Client: The target is a putative sterol carrier protein from Desulfallaceae.

Target sequence: MSLQELMTGLQTKLDADPSKMAGITATYQFKMSGDGGGDYHVVITDGEARLNRGVADNPSITISMDAADFKDLVAGKIDAMSAFITRKLKIDGDISLAMRLHALLG

Starting minibinder: SKLPSSREGIKKELVKELMEAARDTMTLNEEQEEAMEEAIKELVEEVVEEKPGASYEEALKLINEKGFAEIMEKALIRYNENQQRRKKERLQ

Backbone model:
């Protein structure tokens, strides 16, 4: 599964359940490194999510991860707590938005 | 064997490890770091009280089960409470 397919899948999950990000207006930047990596950002406007390729001008929060680890995280092979403890996850910007990270990743 | 076996030693080492992970994974200002440490201490205390005889590894496993969202939620609550207190003190 490519990173683009994975990000499209996350978009679909958010579209199906807007309550996950209710009351949130923010841009989540994803910077995925290594083979199969890339940059994507999700613009959330009062719970409605739009996936965009590339780097946003002024993201609210930036989440950085090796692409392979990110795919494992979304697939449920590792969890966000494990990724945090083992330093696979990097979060910069408005860290209060990280509270919703598990909702974004499933 | 260099891991702590006493209850207080286990708590201290868990807080140290989780704060190191927080500093390594996040960019925190001084106020956010204080709130994060308070949240981590609260969570570690809860886990060790829940399983008083737990080893370091057992306590860490219980913390993992609580999840990343739990730590972030506690930290946000503490941060907001601390900021309201500081703001009120400055205005009075």
């Amino acid at each position: 599964m490519s990173l683009q397919e994975l990000m499209t899948g996350l978009q679909t999950k958010l579209d199906a359940d807007p309550s996950k990000m209710a009351g949130i207006t923010a841009t989540y930047q994803f910077k995925m490194s290594g083979d199969g990596g890339g940059d994507y950002h999700v613009v959330i406007t009062d719970g409605e999510a739009r996936l965009n390729r590339g780097v946003a001008d002024n993201p609210s929060i930036t989440i950085s991860m090796d692409a392979a680890d990110f795919k494992d995280l979304v697939a449920g092979k590792i969890d966000a707590m494990s990724a945090f403890i083992t330093r696979k996850l990097k979060i910069d910007g408005d860290i209060s938005l990280a509270m919703r990270l598990h909702a974004l990743l499933g | 064997s260099k891991l702590p076996s006493s209850r207080e030693g286990i708590k201290k080492e868990l807080v140290k490890e989780l704060m190191e992970a927080a500093r390594d994974t996040m960019t925190l200002n001084e106020e956010q770091e204080e709130a994060m440490e308070e949240a981590i201490k609260e969570l570690v205390e809860e886990v060790v009280e829940e399983k008083p005889g737990a080893s370091y590894e057992e306590a860490l496993k219980l913390i993992n089960e609580k999840g990343f969202a739990e730590i972030m939620e506690k930290a946000l609550i503490r941060y907001n409470e601390n900021q309201q207190r500081r703001k009120k003190e400055r205005l009075q």

Consultant: Every structure and every change in binding discussed here is a computational prediction, unconfirmed by measurement.

Client: Explain whether the binder variant M26->Y/M72->I gains or loses affinity compared with the starting design.

Consultant: It loses predicted affinity, so the start remains the parent sequence, the best design so far. In a binder loop, Y26 keeps methionine's contacts with target F84 and I91 and adds I95. In helix 4, I72 trades target A98 for I95. Binder T27 also loses its backbone hydrogen bond to target I91, suggesting that the new shapes displace the loop.

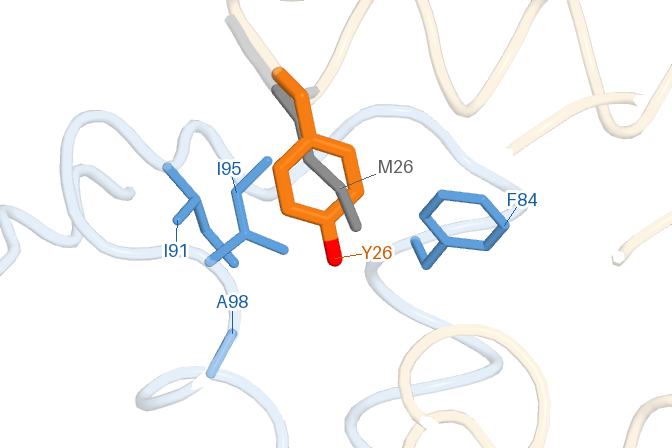
Binder M26->Y beside target F84, I91, I95 and A98, with the old side chain gray, the new one orange and target residues blue. Throughout, dashed lines are the polar contacts of just the one model drawn; the text follows the consensus of the predictions, so the two can differ.

Client: Is A22->K/A69->F worth pursuing for binding?

Consultant: Not for binding; it's predicted to be about the same, so the parent sequence stays. In helix 1, K22 meets target F84 as alanine does. In helix 4, F69 keeps target H102 and reaches M99, while binder T27 loses a hydrogen bond to target D92. Gain and loss may cancel.

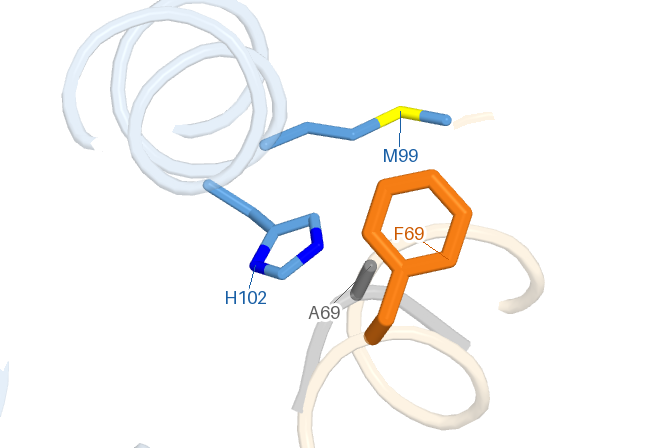
Binder A69->F with target M99 and H102.

Client: Tell me what A22->D/M26->Q does to affinity.

Consultant: It lowers predicted affinity sharply, and no reliable bound arrangement emerges. In the parent sequence, both positions lie against target F84, and M26 also touches target I91. Charged or polar groups probably pay too much to shed water on that oily surface.

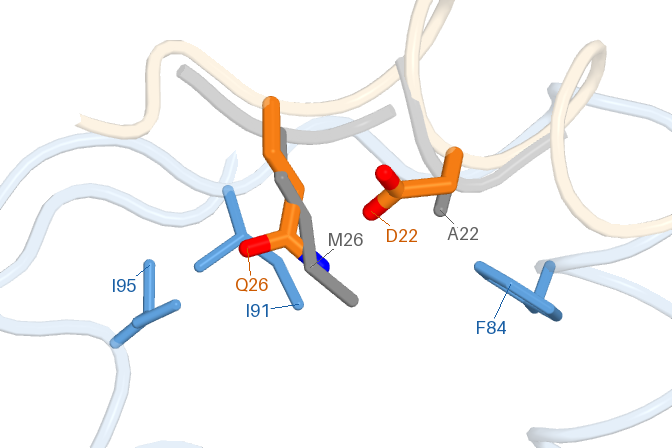
Binder A22->D/M26->Q laid onto the parent sequence's pose, with target F84, I91 and I95.

Client: Is A69->Y/L76->S predicted to improve on the parent sequence?

Consultant: Yes, an improvement, and both helix 4 swaps carry forward. Where alanine touches only target H102, Y69 also reaches target A80, M99 and L101. The smaller S76 keeps target S96 but gives up M99. The aromatic ring's wider coverage plausibly drives the gain, though this trial doesn't separate the swaps.

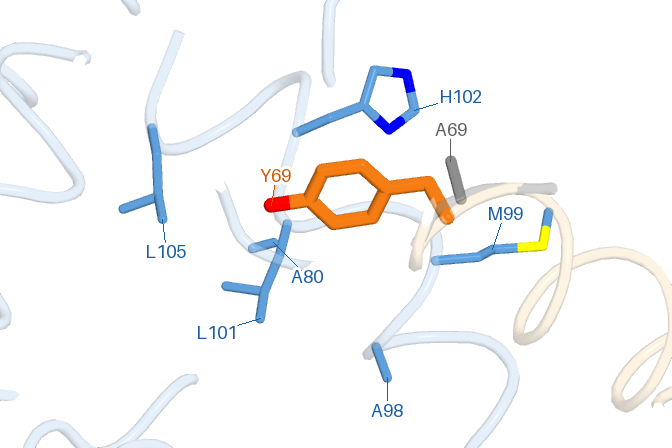
Binder A69->Y among target A80, A98, M99, L101, H102 and L105.

Client: Does T27->N/M72->K lose or gain affinity relative to that new parent sequence?

Consultant: It loses heavily in the prediction, with no dependable complex to inspect. Beforehand, the binder's loop residue T27 hydrogen-bonds to target I91 and D92, and binder M72 rests on target A98 and M99. Lysine would bring charge into that nonpolar patch, and asparagine may reshape the loop.

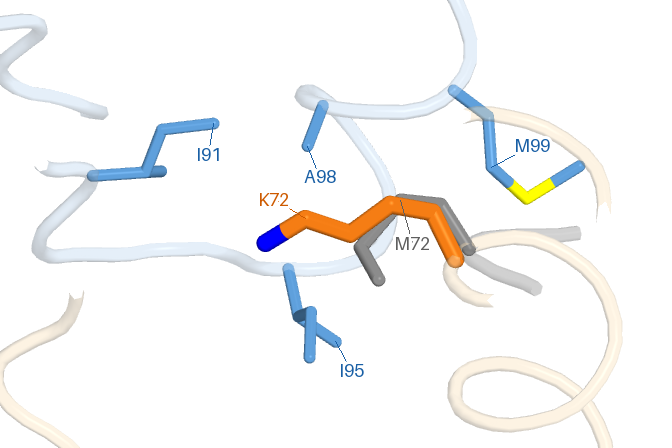
Binder M72->K with target I91, I95, A98 and M99.

Client: Explain whether D24->Y/F68->L gains or loses affinity.

Consultant: Neither; predicted affinity is roughly conserved, and the parent sequence stands. In helix 1, Y24 gives up aspartate's salt bridge to target R87 but lies along R87 and K90. In helix 4, L68 retains target A80, M81 and F84 while losing L89 and I91. Leucine seemingly preserves enough hydrophobic contact, or tyrosine compensates.

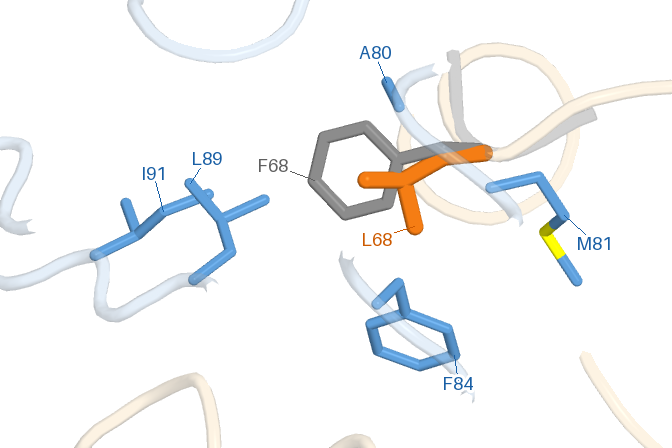
Binder F68->L with target A80, M81, F84, L89 and I91.

Client: Is A22->G/D24->S worth pursuing?

Consultant: No, it's predicted to bind far worse. G22 has no methyl group and only grazes target F84. S24 still touches target R87 but loses the salt bridge and a backbone hydrogen bond to target K90. The previous trial tolerates losing that bridge, so the damage may come from several losses together.

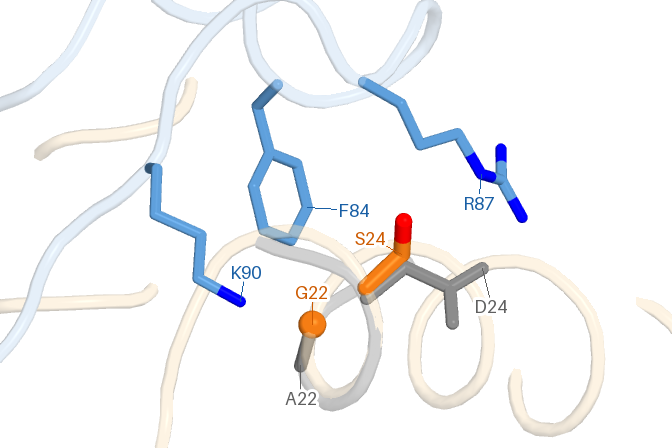
Binder A22->G/D24->S with target F84, R87 and K90.

Client: Tell me what A22->Y/T27->Y does to affinity.

Consultant: It lowers computed affinity greatly, leaving no trustworthy placement on the target. In the parent sequence, small A22 sits against target F84, and T27 pairs with the target strand carrying I91 and D92. Bulky rings could crowd this close approach, though either swap might be responsible.

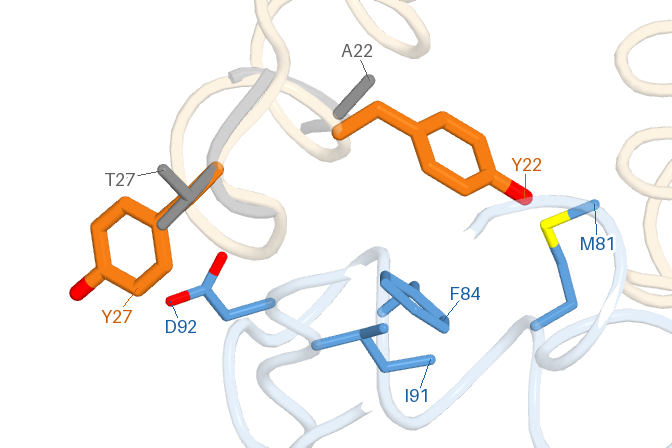
Binder A22->Y/T27->Y with target M81, F84, I91 and D92.

Client: Is A21->P/D24->E predicted to be an improvement?

Consultant: No, roughly equal, so neither swap is kept. In helix 1, P21 adds target I85 and R87 to alanine's contact with F84. E24 preserves the salt bridge to target R87 but loses the backbone bond to K90. Proline's usual cost to a helix may offset its extra contact.

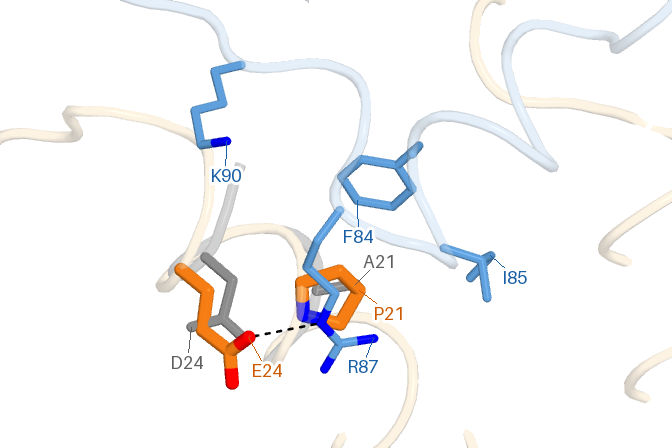
Binder A21->P/D24->E with target F84, I85, R87 and K90.

Client: Does E17->L/E73->A lose or gain affinity?

Consultant: It gains predicted affinity and becomes the parent sequence. In helix 1, E17 hardly reaches target R87, whereas L17 settles against target I85, which binder A21 now touches too. In helix 4, A73 keeps glutamate's contact with target M99. Both swaps replace a charge with a nonpolar group near hydrophobic target residues, so both could contribute.

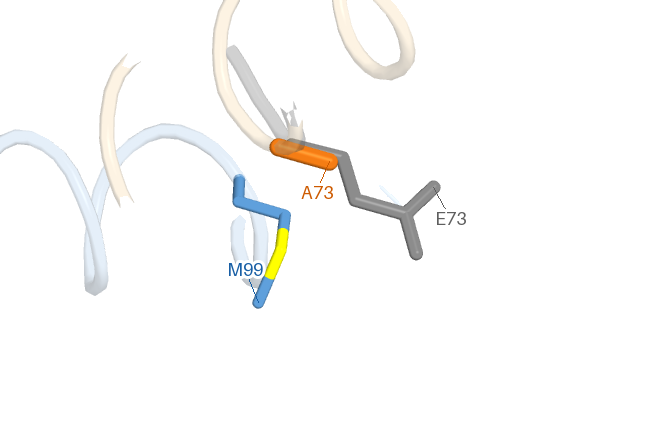
Binder E73->A with target M99.

Client: Explain whether E20->D/S76->K gains or loses affinity.

Consultant: Neither; modelled affinity is about the same, and the parent sequence is retained. Binder position 20, in helix 1, only brushes target R87 with either acid. K76 keeps target S96 and extends to M99, while binder A21 loses target I85. Both swapped positions appear to be tolerant edges of the interface.

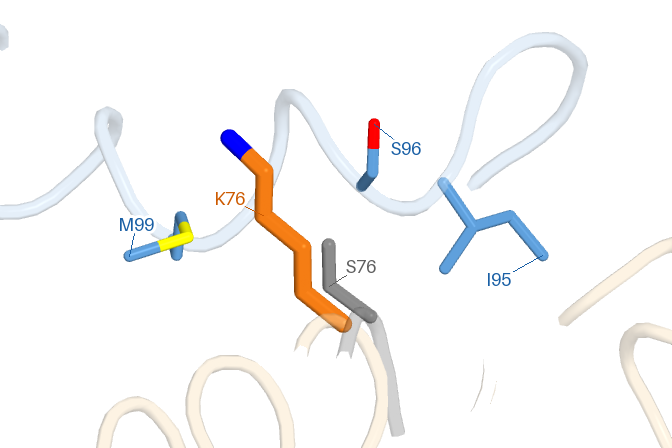
Binder S76->K with target I95, S96 and M99.

Client: Is A22->G/I71->L worth pursuing for binding?

Consultant: Yes, it's predicted to bind better, and both swaps join the parent sequence. G22 again nearly loses target F84, while L71, in helix 4, meets target M81 as isoleucine does. Nearby, binder L18 gains target I85 and binder M26 gains target F84. Leucine may let the surfaces settle differently. A22->G also features in an earlier large predicted loss, so its context evidently matters, and glycine itself can't be credited.

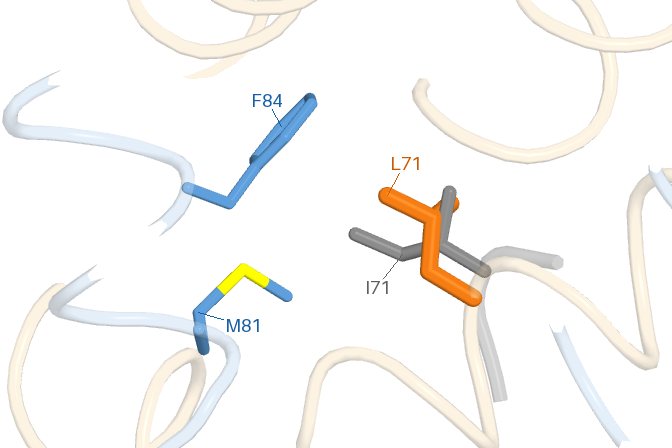
Binder I71->L with target M81 and F84.

Client: Tell me what L18->V/A21->M does to affinity.

Consultant: It lowers predicted affinity steeply, and the binder finds no convincing position. In the parent sequence's helix 1, L18 covers target F84 and I85, and A21 touches target F84. Valine is shorter and less suited to helices, while methionine needs more room than alanine, so the pair probably spoils the fit.

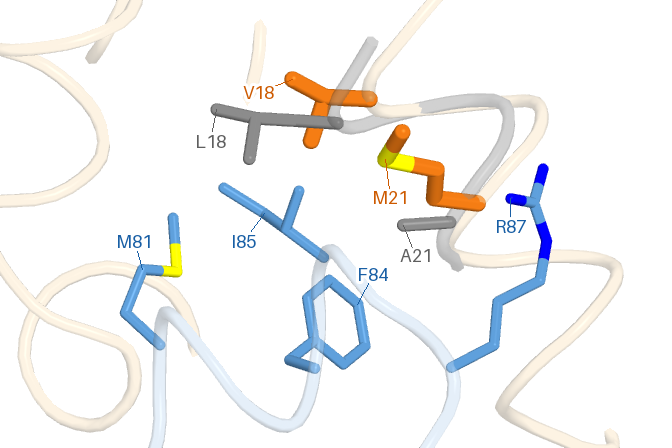
Binder L18->V/A21->M with target M81, F84, I85 and R87.

Client: Is F68->H/A75->L predicted to improve on the parent sequence?

Consultant: No, a large step backward, without a credible bound structure. Binder F68 normally spans target A80, M81, F84, L89 and I91, a hydrophobic patch that likely suits polar histidine poorly. Binder A75, also in helix 4, only skims target I95, and enlarging it may carry its own cost.

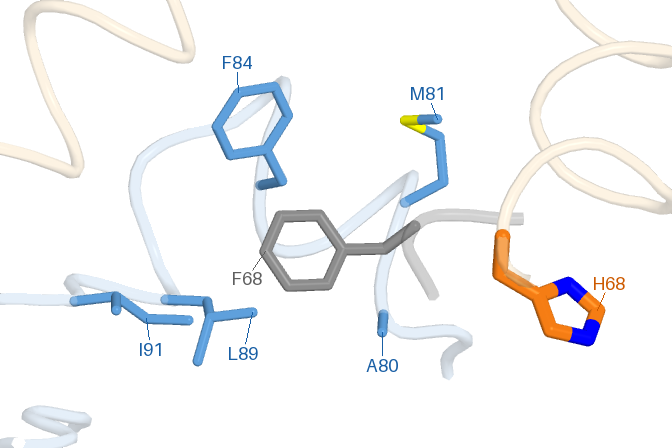
Binder F68->H laid onto the parent sequence's pose, with target A80, M81, F84, L89 and I91.

Client: Does E20->Q/M72->I lose or gain affinity?

Consultant: It loses predicted affinity. Q20, like glutamate, scarcely meets target R87. I72 again exchanges target A98 for I95, and binder M36 loses target F84. Both trials containing M72->I fare worse, which suggests that flexible methionine fits here better than branched isoleucine, though neither isolates that swap.

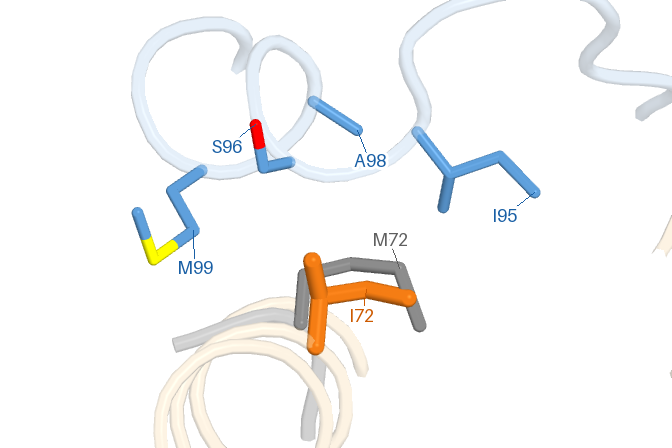
Binder M72->I with target I95, S96, A98 and M99.

Client: Explain whether F68->D/A75->W gains or loses affinity.

Consultant: It loses a great deal of predicted affinity. D68 abandons phenylalanine's whole hydrophobic patch and just grazes target H102. W75 makes fuller contact with target I95 than alanine does, but binder L17 leaves target I85 and binder M72 now meets target F84. The binder seems to shift, plausibly to avoid burying aspartate's charge or to accommodate tryptophan.

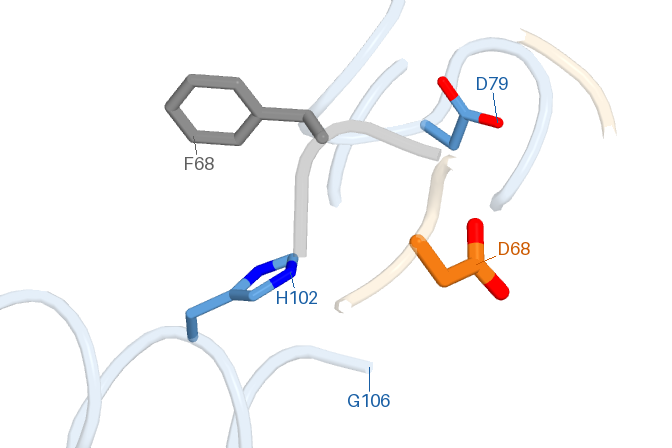
Binder F68->D, with the old binder laid onto the new pose, beside target D79, H102 and G106.

Client: Is L17->E/T25->G worth pursuing?

Consultant: No, it's expected to bind worse. Restoring E17 removes leucine's contact with target I85 and offers nothing steady in return. At the end of helix 1, G25 keeps the backbone hydrogen bond to target I91 but lacks threonine's contacts with target R87 and K90. Either loss could explain the decline.

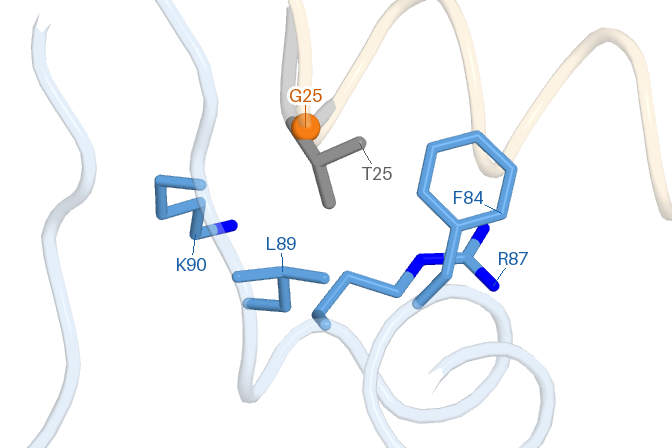
Binder T25->G with target F84, R87, L89 and K90.

Client: Which design comes out best overall?

Consultant: The one carrying E17->L/A22->G/A69->Y/I71->L/E73->A/L76->S, which is predicted to bind far better than the start.

Final sequence: SKLPSSREGIKKELVKLLMEAGRDTMTLNEEQEEAMEEAIKELVEEVVEEKPGASYEEALKLINEKGFYELMAKASIRYNENQQRRKKERLQ

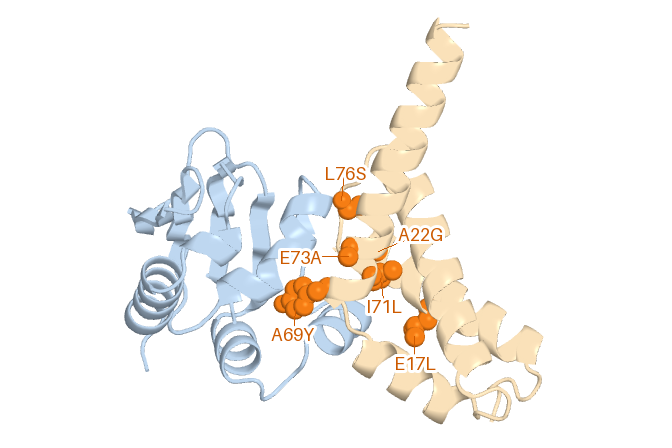
The whole final complex, with the target pale blue, the binder pale orange and side chains that differ from the start as orange spheres.

Client: What does this target want from a binder?

Consultant: The predictions favor well-fitted hydrophobic coverage. On binder helix 4, that means a large nonpolar residue at 68 for the patch around target M81, F84 and I91; phenylalanine serves, and leucine is tolerated in one pairing. They also favor binder Y69 reaching target L101 and H102, binder L71 against target M81, and binder M72 and A73 beside target M99. On helix 1, binder L17, L18 and a compact residue at 21 cover target F84 and I85.

Alongside that surface, binder T25 and T27 make backbone hydrogen bonds to target I91. Binder D24 forms a salt bridge with target R87, although variants with glutamate or tyrosine there hold level.

The predictions disfavor variants with polar or charged residues at binder 68, isoleucine or lysine at 72, polar replacements at both 22 and 26, or bulky rings at both 22 and 27. Because the swaps come in pairs, each preference for a single position remains an inference.